Researcher: The target is a bacterial protein containing a glycosyl transferase family 28 C-terminal domain: MNNSSSKLGPDYKTLVSVGNAKQHFTRFLNLIHKQLACLPRPILIQHGHTPFESNDCDLIDFINMDQFCYYVEHAEILLLHAGAGSILHSLRAGKCPIIMPRQAKYKEHVNDHQVDFAQALSEEGKVILIQDDCDLQYEILNSKKMKNISTNNFSQAEKIMKEVLNNLLG

The starting design is an 82-residue minibinder: DLEELFKKLDEEQLVQLAGQLMKAIAKGDYLVVLEIPEILDDNFDKGAFKRFARIVDKSKDNDSKIQIFFKKVMQEIAEEEQ

Here is the predicted structure of the unmutated complex.
């Protein structure tokens, strides 16, 4: 073995992430656990503050941003809460993530901004928004078909910022 | 570069910046719009970012869906304690 590669963790085919919020997201993890058999293996579940046990998945409470980006880039299937950062990095990687937003009525978040993010991006065909009764096997097929074209939108955003500032200042 | 340009802005210029960004965002892509708050957060200190987010939120321009989305992202980042 002559090659070395900079790996930030094992290569998981499915990444599940509930984000870092202190509120539990048990509803999401239970939906996934009930349908675990249809998910490509191996599976990583980043469960944060949410208590969760499984003999069929690798579990981690928190990962840093570099590890998150590594797992997003290498996974086939992304099952994520609808955090703006999680969505951004998934879309940067050209993926169409399967998203369940945290909701205030379930005490999963202090507000419903994740619902707003998920709805807007689903209407644009960028993410797959799921409900409590979804069929994950069906949504996995949709996720594979709906891959986003990876582009360098940071350069475009930076150009917009520089143009606006230069026009304003001089 | 960007950080230095942001430091030169007075209150009136921040209002003008917010207006010009909202106009540019109305024509933009959702991914580009997600990137802009990251750039702002990287170049403003936390107090300046919160002030700017409030200026953006008060911008009245019969907001499109993507402009409303941008305002909400700005508010979420502004409400972070760090």
């Amino acid at each position: 073995m002559n090659n070395s590669s900079s790996k930030l963790g094992p290569d998981y085919k499915t990444l599940v992430s509930v984000g870092n919020a202190k509120q539990h997201f048990t509803r999401f993890l239970n939906l996934i656990h009930k349908q675990l058999a249809c998910l490509p293996r191996p599976i990583l579940i980043q469960h944060g503050h949410t208590p969760f046990e499984s003999n069929d998945c690798d579990l981690i409470d928190f990962i840093n941003m570099d590890q998150f980006c590594y797992y997003v880039e290498h996974a086939e299937i992304l099952l994520l809460h609808a955090g703006a950062g999680s969505i951004l990095h998934s879309l940067r990687a050209g993926k169409c993530p399967i998203i369940m937003p945290r909701q205030a009525k379930y005490k999963e978040h202090v507000n419903d901004h994740q619902v707003d993010f998920a709805q807007a991006l689903s209407e644009e065909g960028k993410v797959i928004l799921i409900q409590d009764d979804c069929d994950l096997q069906y949504e996995i097929l949709n996720s594979k078909k709906m891959k986003n074209i990876s582009t360098n939108n940071f350069s475009q955003a930076e150009k917009i910022m520089k143009e606006v500032l230069n026009n304003l200042l001089g | 570069d960007l950080e230095e340009l942001f430091k030169k802005l007075d209150e009136e210029q921040l209002v003008q910046l917010a207006g010009q960004l909202m106009k540019a965002i109305a024509k933009g892509d959702y991914l580009v719009v997600l990137e802009i708050p990251e750039i702002l957060d990287d170049n403003f200190d936390k107090g300046a970012f919160k002030r700017f987010a409030r200026i953006v939120d008060k911008s009245k321009d019969n907001d499109s869906k993507i402009q409303i989305f941008f305002k909400k992202v700005m508010q979420e980042i502004a409400e972070e304690e760090q």

Where do they meet?

Modeller: On a mostly helical target surface, around Leu88, His113 to Glu124, and Asn153 to Leu169. All structures and outcomes here are computed, and no affinity is measured. Mutations are always in the binder, and residues numbered above 82 are the target's. Each candidate is built on the incumbent, the best design so far.

Researcher: What happens with leucine 5 to phenylalanine, leucine 9 to isoleucine, glutamine 16 to glutamate and leucine 34 to valine?

Modeller: Predicted affinity holds steady, so the starting design stays. Phe5 and Glu16 keep their predecessors' partners. Ile9 leaves the target's Leu165 and Leu169, while Val34 settles against Ala84, Leu88 and Phe117. Gains and losses may cancel.

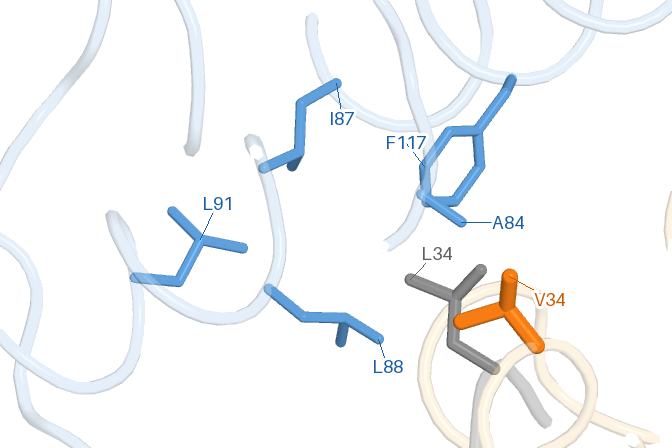
Leucine 34 to valine near Ala84, Leu88 and Phe117, with the old side chain gray, the new orange and target residues blue. Only one of the repeated predictions is pictured each time, with dashes for its possible hydrogen bonds; the description keeps to bonds found in a majority of the models.

Researcher: And glutamate 35 to aspartate?

Modeller: It scores far below the incumbent. In the binder's third helix, Asp35 retains the salt bridge to the target's Arg92 but loses Leu88 and Asn153. Charge alone seems insufficient, and the shorter side chain probably lacks reach.

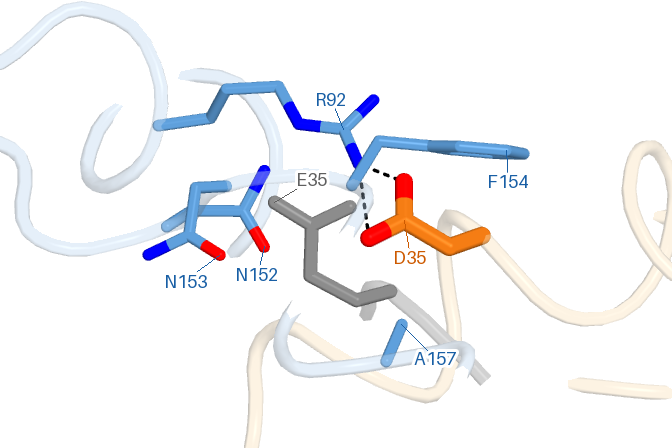
Glutamate 35 to aspartate near Arg92 and Phe154, with the old binder laid onto the new pose.

Researcher: Leucine 5 to methionine?

Modeller: Predicted binding is essentially unchanged, and the incumbent stays. Met5, in the first helix, still covers the target's Leu165 and Leu169 and adds Asn166. Another flexible hydrophobic side chain apparently serves equally well.

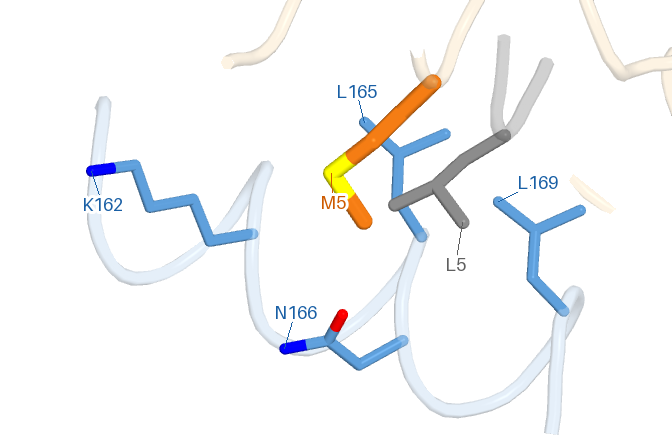
Leucine 5 to methionine near Leu165, Asn166 and Leu169.

Researcher: What about glutamate 35 to valine with isoleucine 39 to glutamine?

Modeller: Predicted affinity falls sharply, and no reliable complex emerges. Valine cannot pair with the target's Arg92, and glutamine puts a polar group where Ile39 meets Phe154, Ala157 and Met161. Either could be responsible.

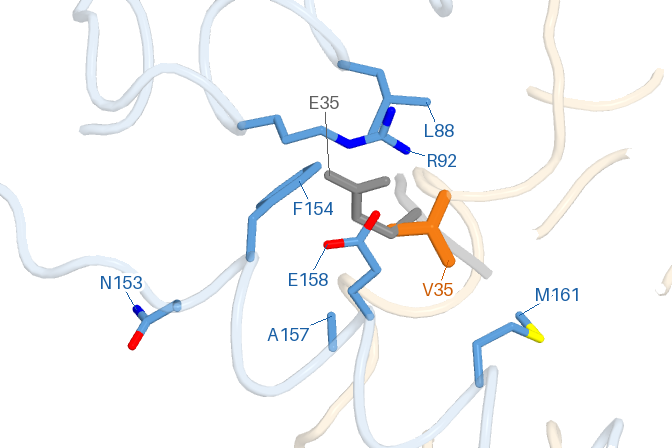
Glutamate 35 to valine near Leu88, Arg92 and Phe154.

Researcher: Leucine 2 to isoleucine, glutamine 13 to lysine, aspartate 29 to serine and glutamate 35 to isoleucine?

Modeller: This candidate is predicted to bind much more weakly. Ile2 and Lys13 gain packing on the target's last helix, and position 29 still has no steady partner. Ile35 keeps Leu88 and Phe154 but loses Arg92 and Asn153, while Ile39 slips off Met161. No single mutation can be blamed.

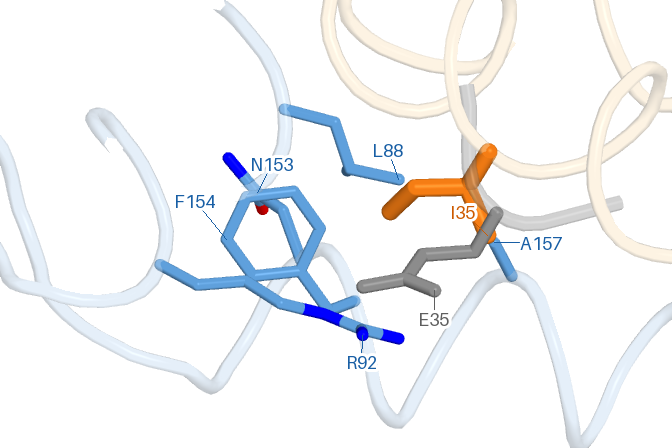
Glutamate 35 to isoleucine near Leu88, Arg92 and Phe154.

Researcher: How does leucine 31 to glutamate fare?

Modeller: It is predicted to boost binding and becomes the incumbent. Leu31, early in the third helix, rests on the target's Leu91 and Asn153. Glu31 instead forms a salt bridge with Lys126, which suggests that this spot rewards complementary charge over hydrophobic contact.

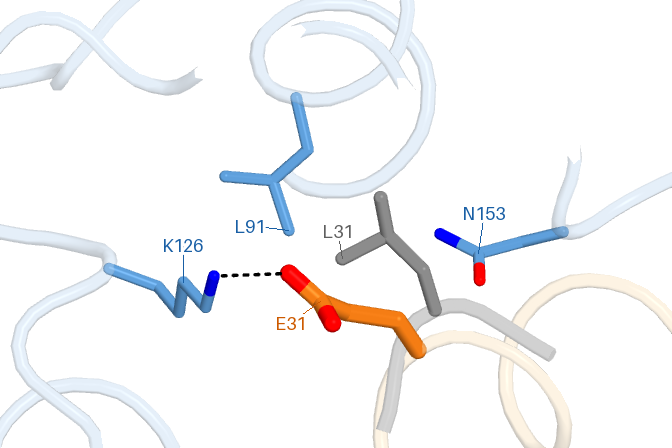
Leucine 31 to glutamate near Leu91, Lys126 and Asn153.

Researcher: Glycine 28 to glutamate with glutamate 38 to asparagine?

Modeller: Predicted affinity rises, and both mutations carry forward. Gly28, in a loop, has no lasting contact, whereas Glu28 hydrogen-bonds to the target's Gln156 and lies against Ile160. Asn38 keeps Leu88, and the binder's Glu76 gains hydrogen bonds to Asn111 and His113. The loop contact is a plausible contributor, though neither mutation is tested alone.

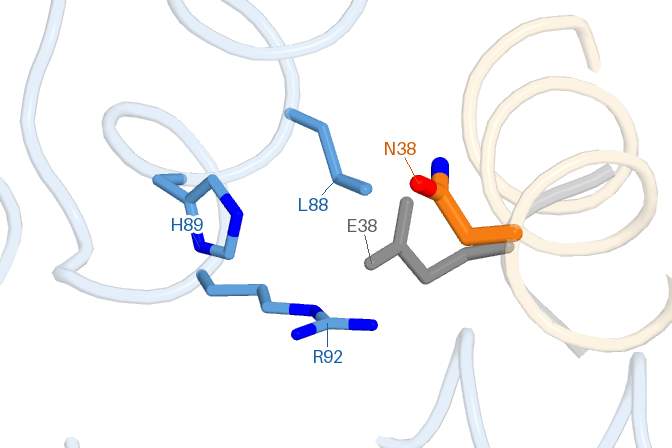
Glutamate 38 to asparagine near Leu88, His89 and Arg92.

Researcher: Glutamate 28 to isoleucine with leucine 34 to tryptophan?

Modeller: The pair scores well below the incumbent. Ile28 keeps the target's Ile160 but cannot hydrogen-bond to Gln156. Trp34 leaves Ala84 and Ile87 for Leu91, Leu121 and Lys126, and Glu35 loses Leu88. The large ring may crowd the third helix.

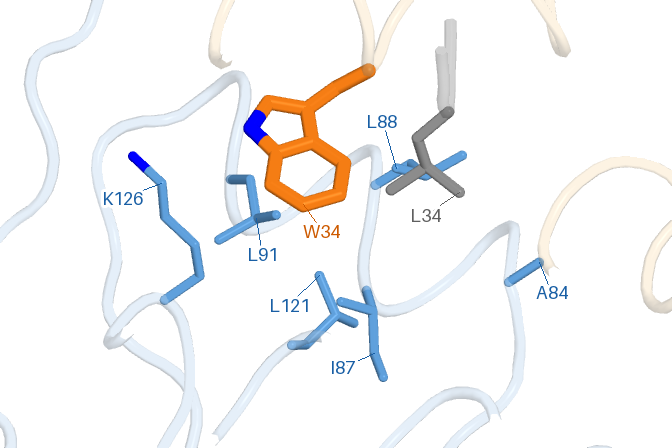
Leucine 34 to tryptophan near Ala84, Leu88, Leu121 and Lys126.

Researcher: What of phenylalanine 6 to tryptophan, isoleucine 36 to asparagine, phenylalanine 69 to tryptophan and glutamate 76 to leucine?

Modeller: They are predicted to diminish binding greatly, leaving the binder's placement uncertain. In the incumbent, Phe6 meets the target's Met161 and Leu165, Ile36 meets Ala157 and Ile160, and Phe69 meets Phe117 and Ala120. Added bulk or polarity could upset those fits, and leucine cannot make Glu76's hydrogen bonds to His109, Asn111 and His113.

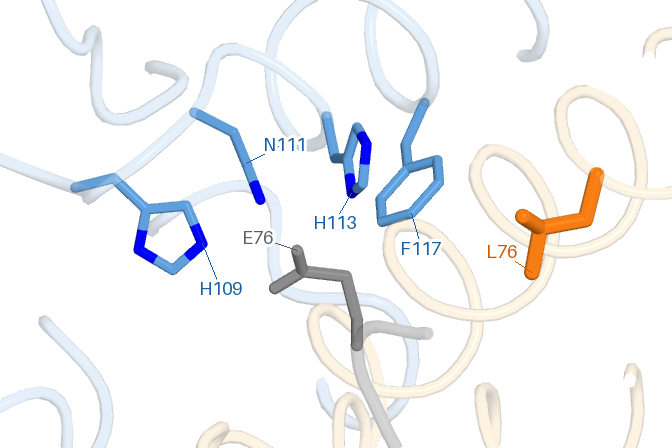
Glutamate 76 to leucine near His109, Asn111 and His113, with the variant laid onto the earlier pose.

Researcher: Valine 32 to leucine?

Modeller: Predicted affinity falls. Leu32 trades the target's Asn153 and Ala157 for Ile160, and Glu28's hydrogen bond to Gln156 disappears. A small, beta-branched side chain seems to fit this part of the third helix better.

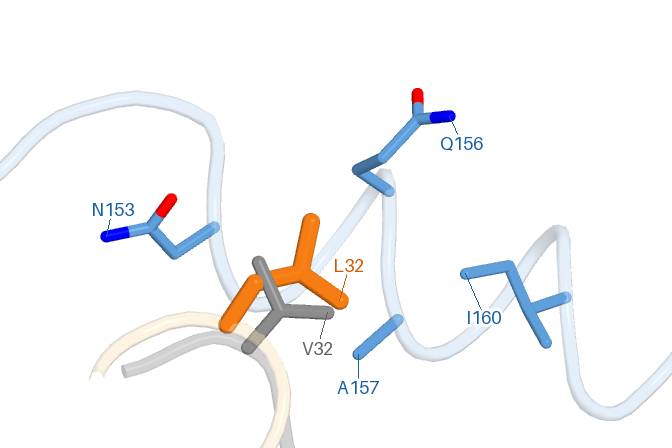
Valine 32 to leucine near Asn153, Gln156, Ala157 and Ile160.

Researcher: Phenylalanine 69 to tyrosine with glutamine 75 to serine?

Modeller: That candidate is predicted to bind far more weakly. Tyr69 keeps the target's Phe117 but loses Ala120. Ser75 lacks glutamine's hydrogen bond to His113, and Glu76 loses its bonds to Asn111 and His113. The fifth helix appears to loosen, through either mutation or both.

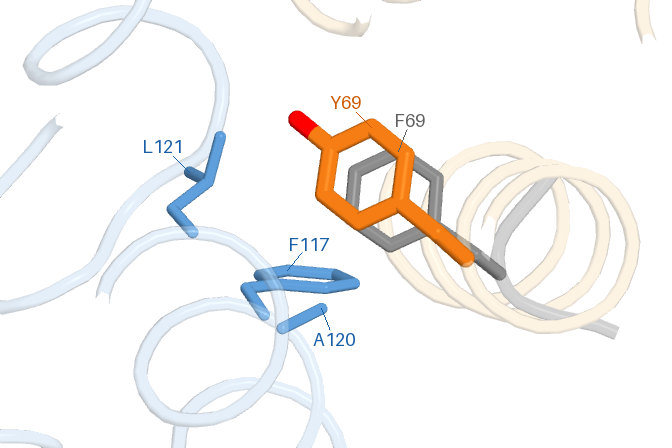
Phenylalanine 69 to tyrosine near Phe117, Ala120 and Leu121.

Researcher: Leucine 2 to methionine, isoleucine 39 to threonine, leucine 40 to alanine and glutamate 76 to histidine?

Modeller: These score far below the incumbent, with no dependable arrangement to inspect. Leu2 originally touches the target's Lys162, and Ile39 and Leu40 both cover Met161. Shrinking that pair probably removes hydrophobic packing, while histidine may disrupt Glu76's hydrogen bonds.

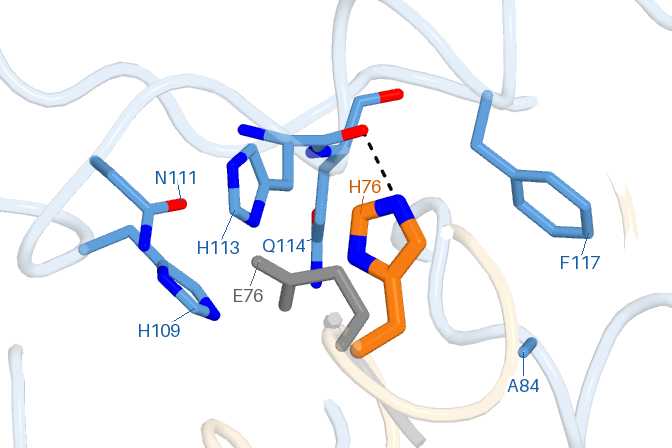
Glutamate 76 to histidine near His109, Asn111, His113 and Phe117.

Researcher: Leucine 5 to methionine, valine 32 to threonine, glutamate 35 to isoleucine and isoleucine 77 to phenylalanine?

Modeller: This candidate is predicted to bind more tightly and takes over as incumbent. Met5 keeps the same partners. Thr32, about valine's size, adds a hydrogen bond to the target's Asn153, as does the neighbouring Asp29. Phe77 reaches Ala84 and Gly85, where isoleucine has no steady contact.

Ile35 gives up the Arg92 salt bridge but holds Leu88, Asn153, Phe154 and Ala157. Since it also appears in a much poorer candidate, its setting seems to matter, and the credit here belongs to the combination.

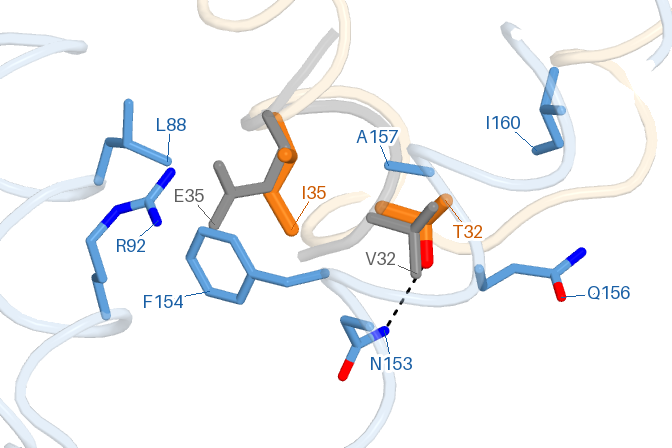
Glutamate 35 to isoleucine and valine 32 to threonine near Leu88, Asn153, Phe154 and Ala157.

Researcher: Aspartate 29 to serine on its own?

Modeller: It scores level with the incumbent, which stays. Serine preserves the loop's hydrogen bond to the target's Asn153 and removes a negative charge near Glu124, so that repulsion apparently costs little.

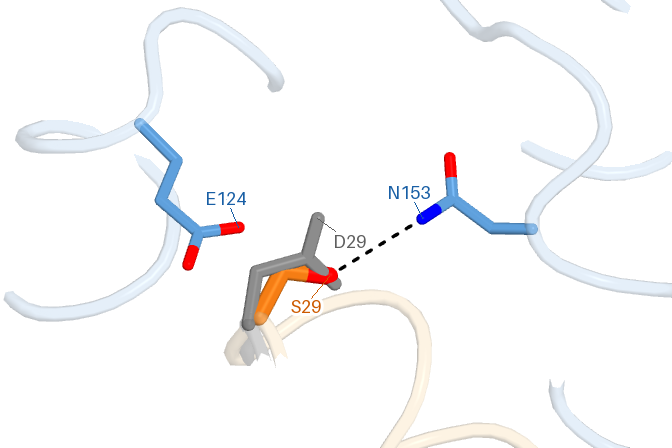
Aspartate 29 to serine near Glu124 and Asn153.

Researcher: Lysine 72 to phenylalanine?

Modeller: It is predicted to diminish binding substantially. Phe72 still lies against the target's His113 and Phe117, but the salt bridge to Asp116 is gone. Farther away, Glu28 loses Gln156. Aromatic packing seems a poor substitute for the charge pair.

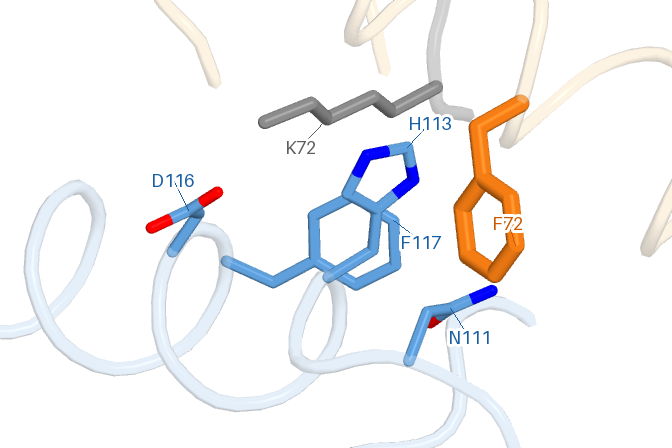
Lysine 72 to phenylalanine near His113, Asp116 and Phe117.

Researcher: Leucine 34 to isoleucine with leucine 40 to asparagine?

Modeller: Predicted affinity falls steeply, and the binder finds no convincing position. Isoleucine changes the shape facing the target's Ala84, Ile87 and Leu88, while asparagine puts an amide beside hydrophobic Met161. Valine is tolerated at 34 in an earlier combination, so position 40 is the likelier cause, though unproven.

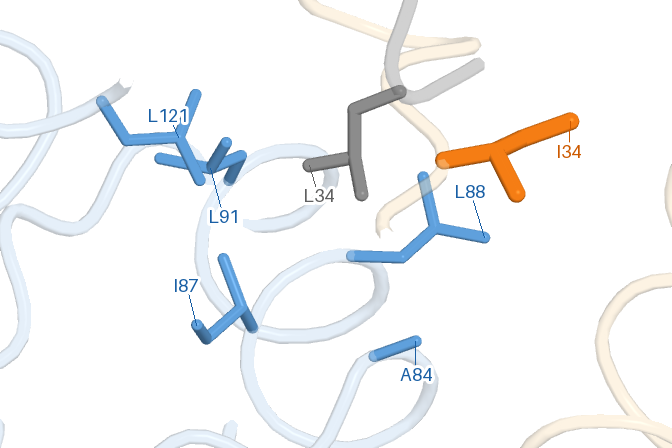
Leucine 34 to isoleucine near Ala84, Ile87 and Leu88.

Researcher: Leucine 2 to glutamine, methionine 5 to asparagine, aspartate 29 to arginine and glutamate 31 to lysine?

Modeller: The candidate scores far below the incumbent and yields no trustworthy complex. Leu2 only grazes the target, but Asn5 replaces hydrophobic cover for Leu165 and Leu169. Arg29 alters a hydrogen-bonding partner of Asn153, and Lys31 could repel Lys126. Their effects cannot be separated.

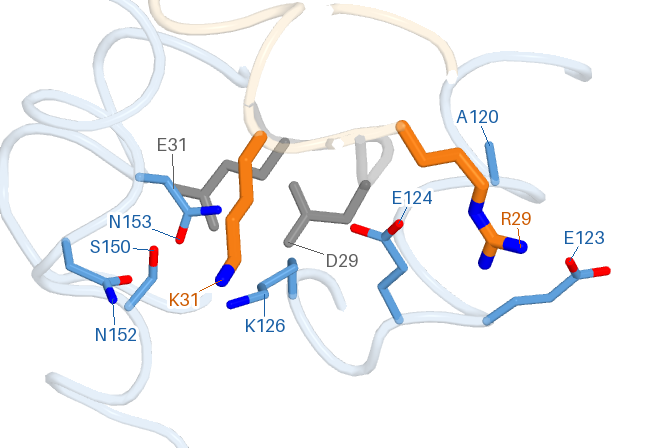
Glutamate 31 to lysine and aspartate 29 to arginine near Glu124, Lys126 and Asn153, with the variant laid onto the earlier pose.

Researcher: Which design is best overall?

Modeller: The one carrying Met5, Glu28, Glu31, Thr32, Ile35, Asn38 and Phe77. It scores far above the start, with a confidently predicted interface: DLEEMFKKLDEEQLVQLAGQLMKAIAKEDYETVLIIPNILDDNFDKGAFKRFARIVDKSKDNDSKIQIFFKKVMQEFAEEEQ

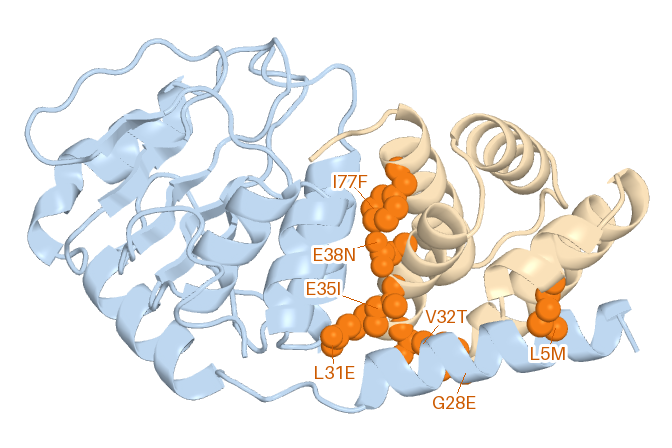
The final complex, with the target pale blue, the binder pale orange and side chains that differ from the start as orange spheres.

Researcher: What does this target want from a binder?

Modeller: The predictions favor a hydrophobic third-helix face: Leu34 and Ile35 against the target's Leu88, and Ile36, Ile39 and Leu40 around Met161. Leucine or methionine at 5, with Phe6 and Leu17, covers Leu165. Phe69 and Val73 meet Phe117, and Phe77 reaches Ala84.

Around that packing, they favor matched polar partners. Single mutations support glutamate at 31 for the target's Lys126 and lysine at 72 for Asp116. Combinations suggest Glu28 for Gln156, Thr32 for Asn153 and Glu76 for His113.

They disfavor leucine at 32, aspartate at 35 and phenylalanine at 72. On the less certain evidence of grouped mutations, avoid bulkier rings at 34 and 69, small or polar residues facing Met161, and a positive charge beside Lys126.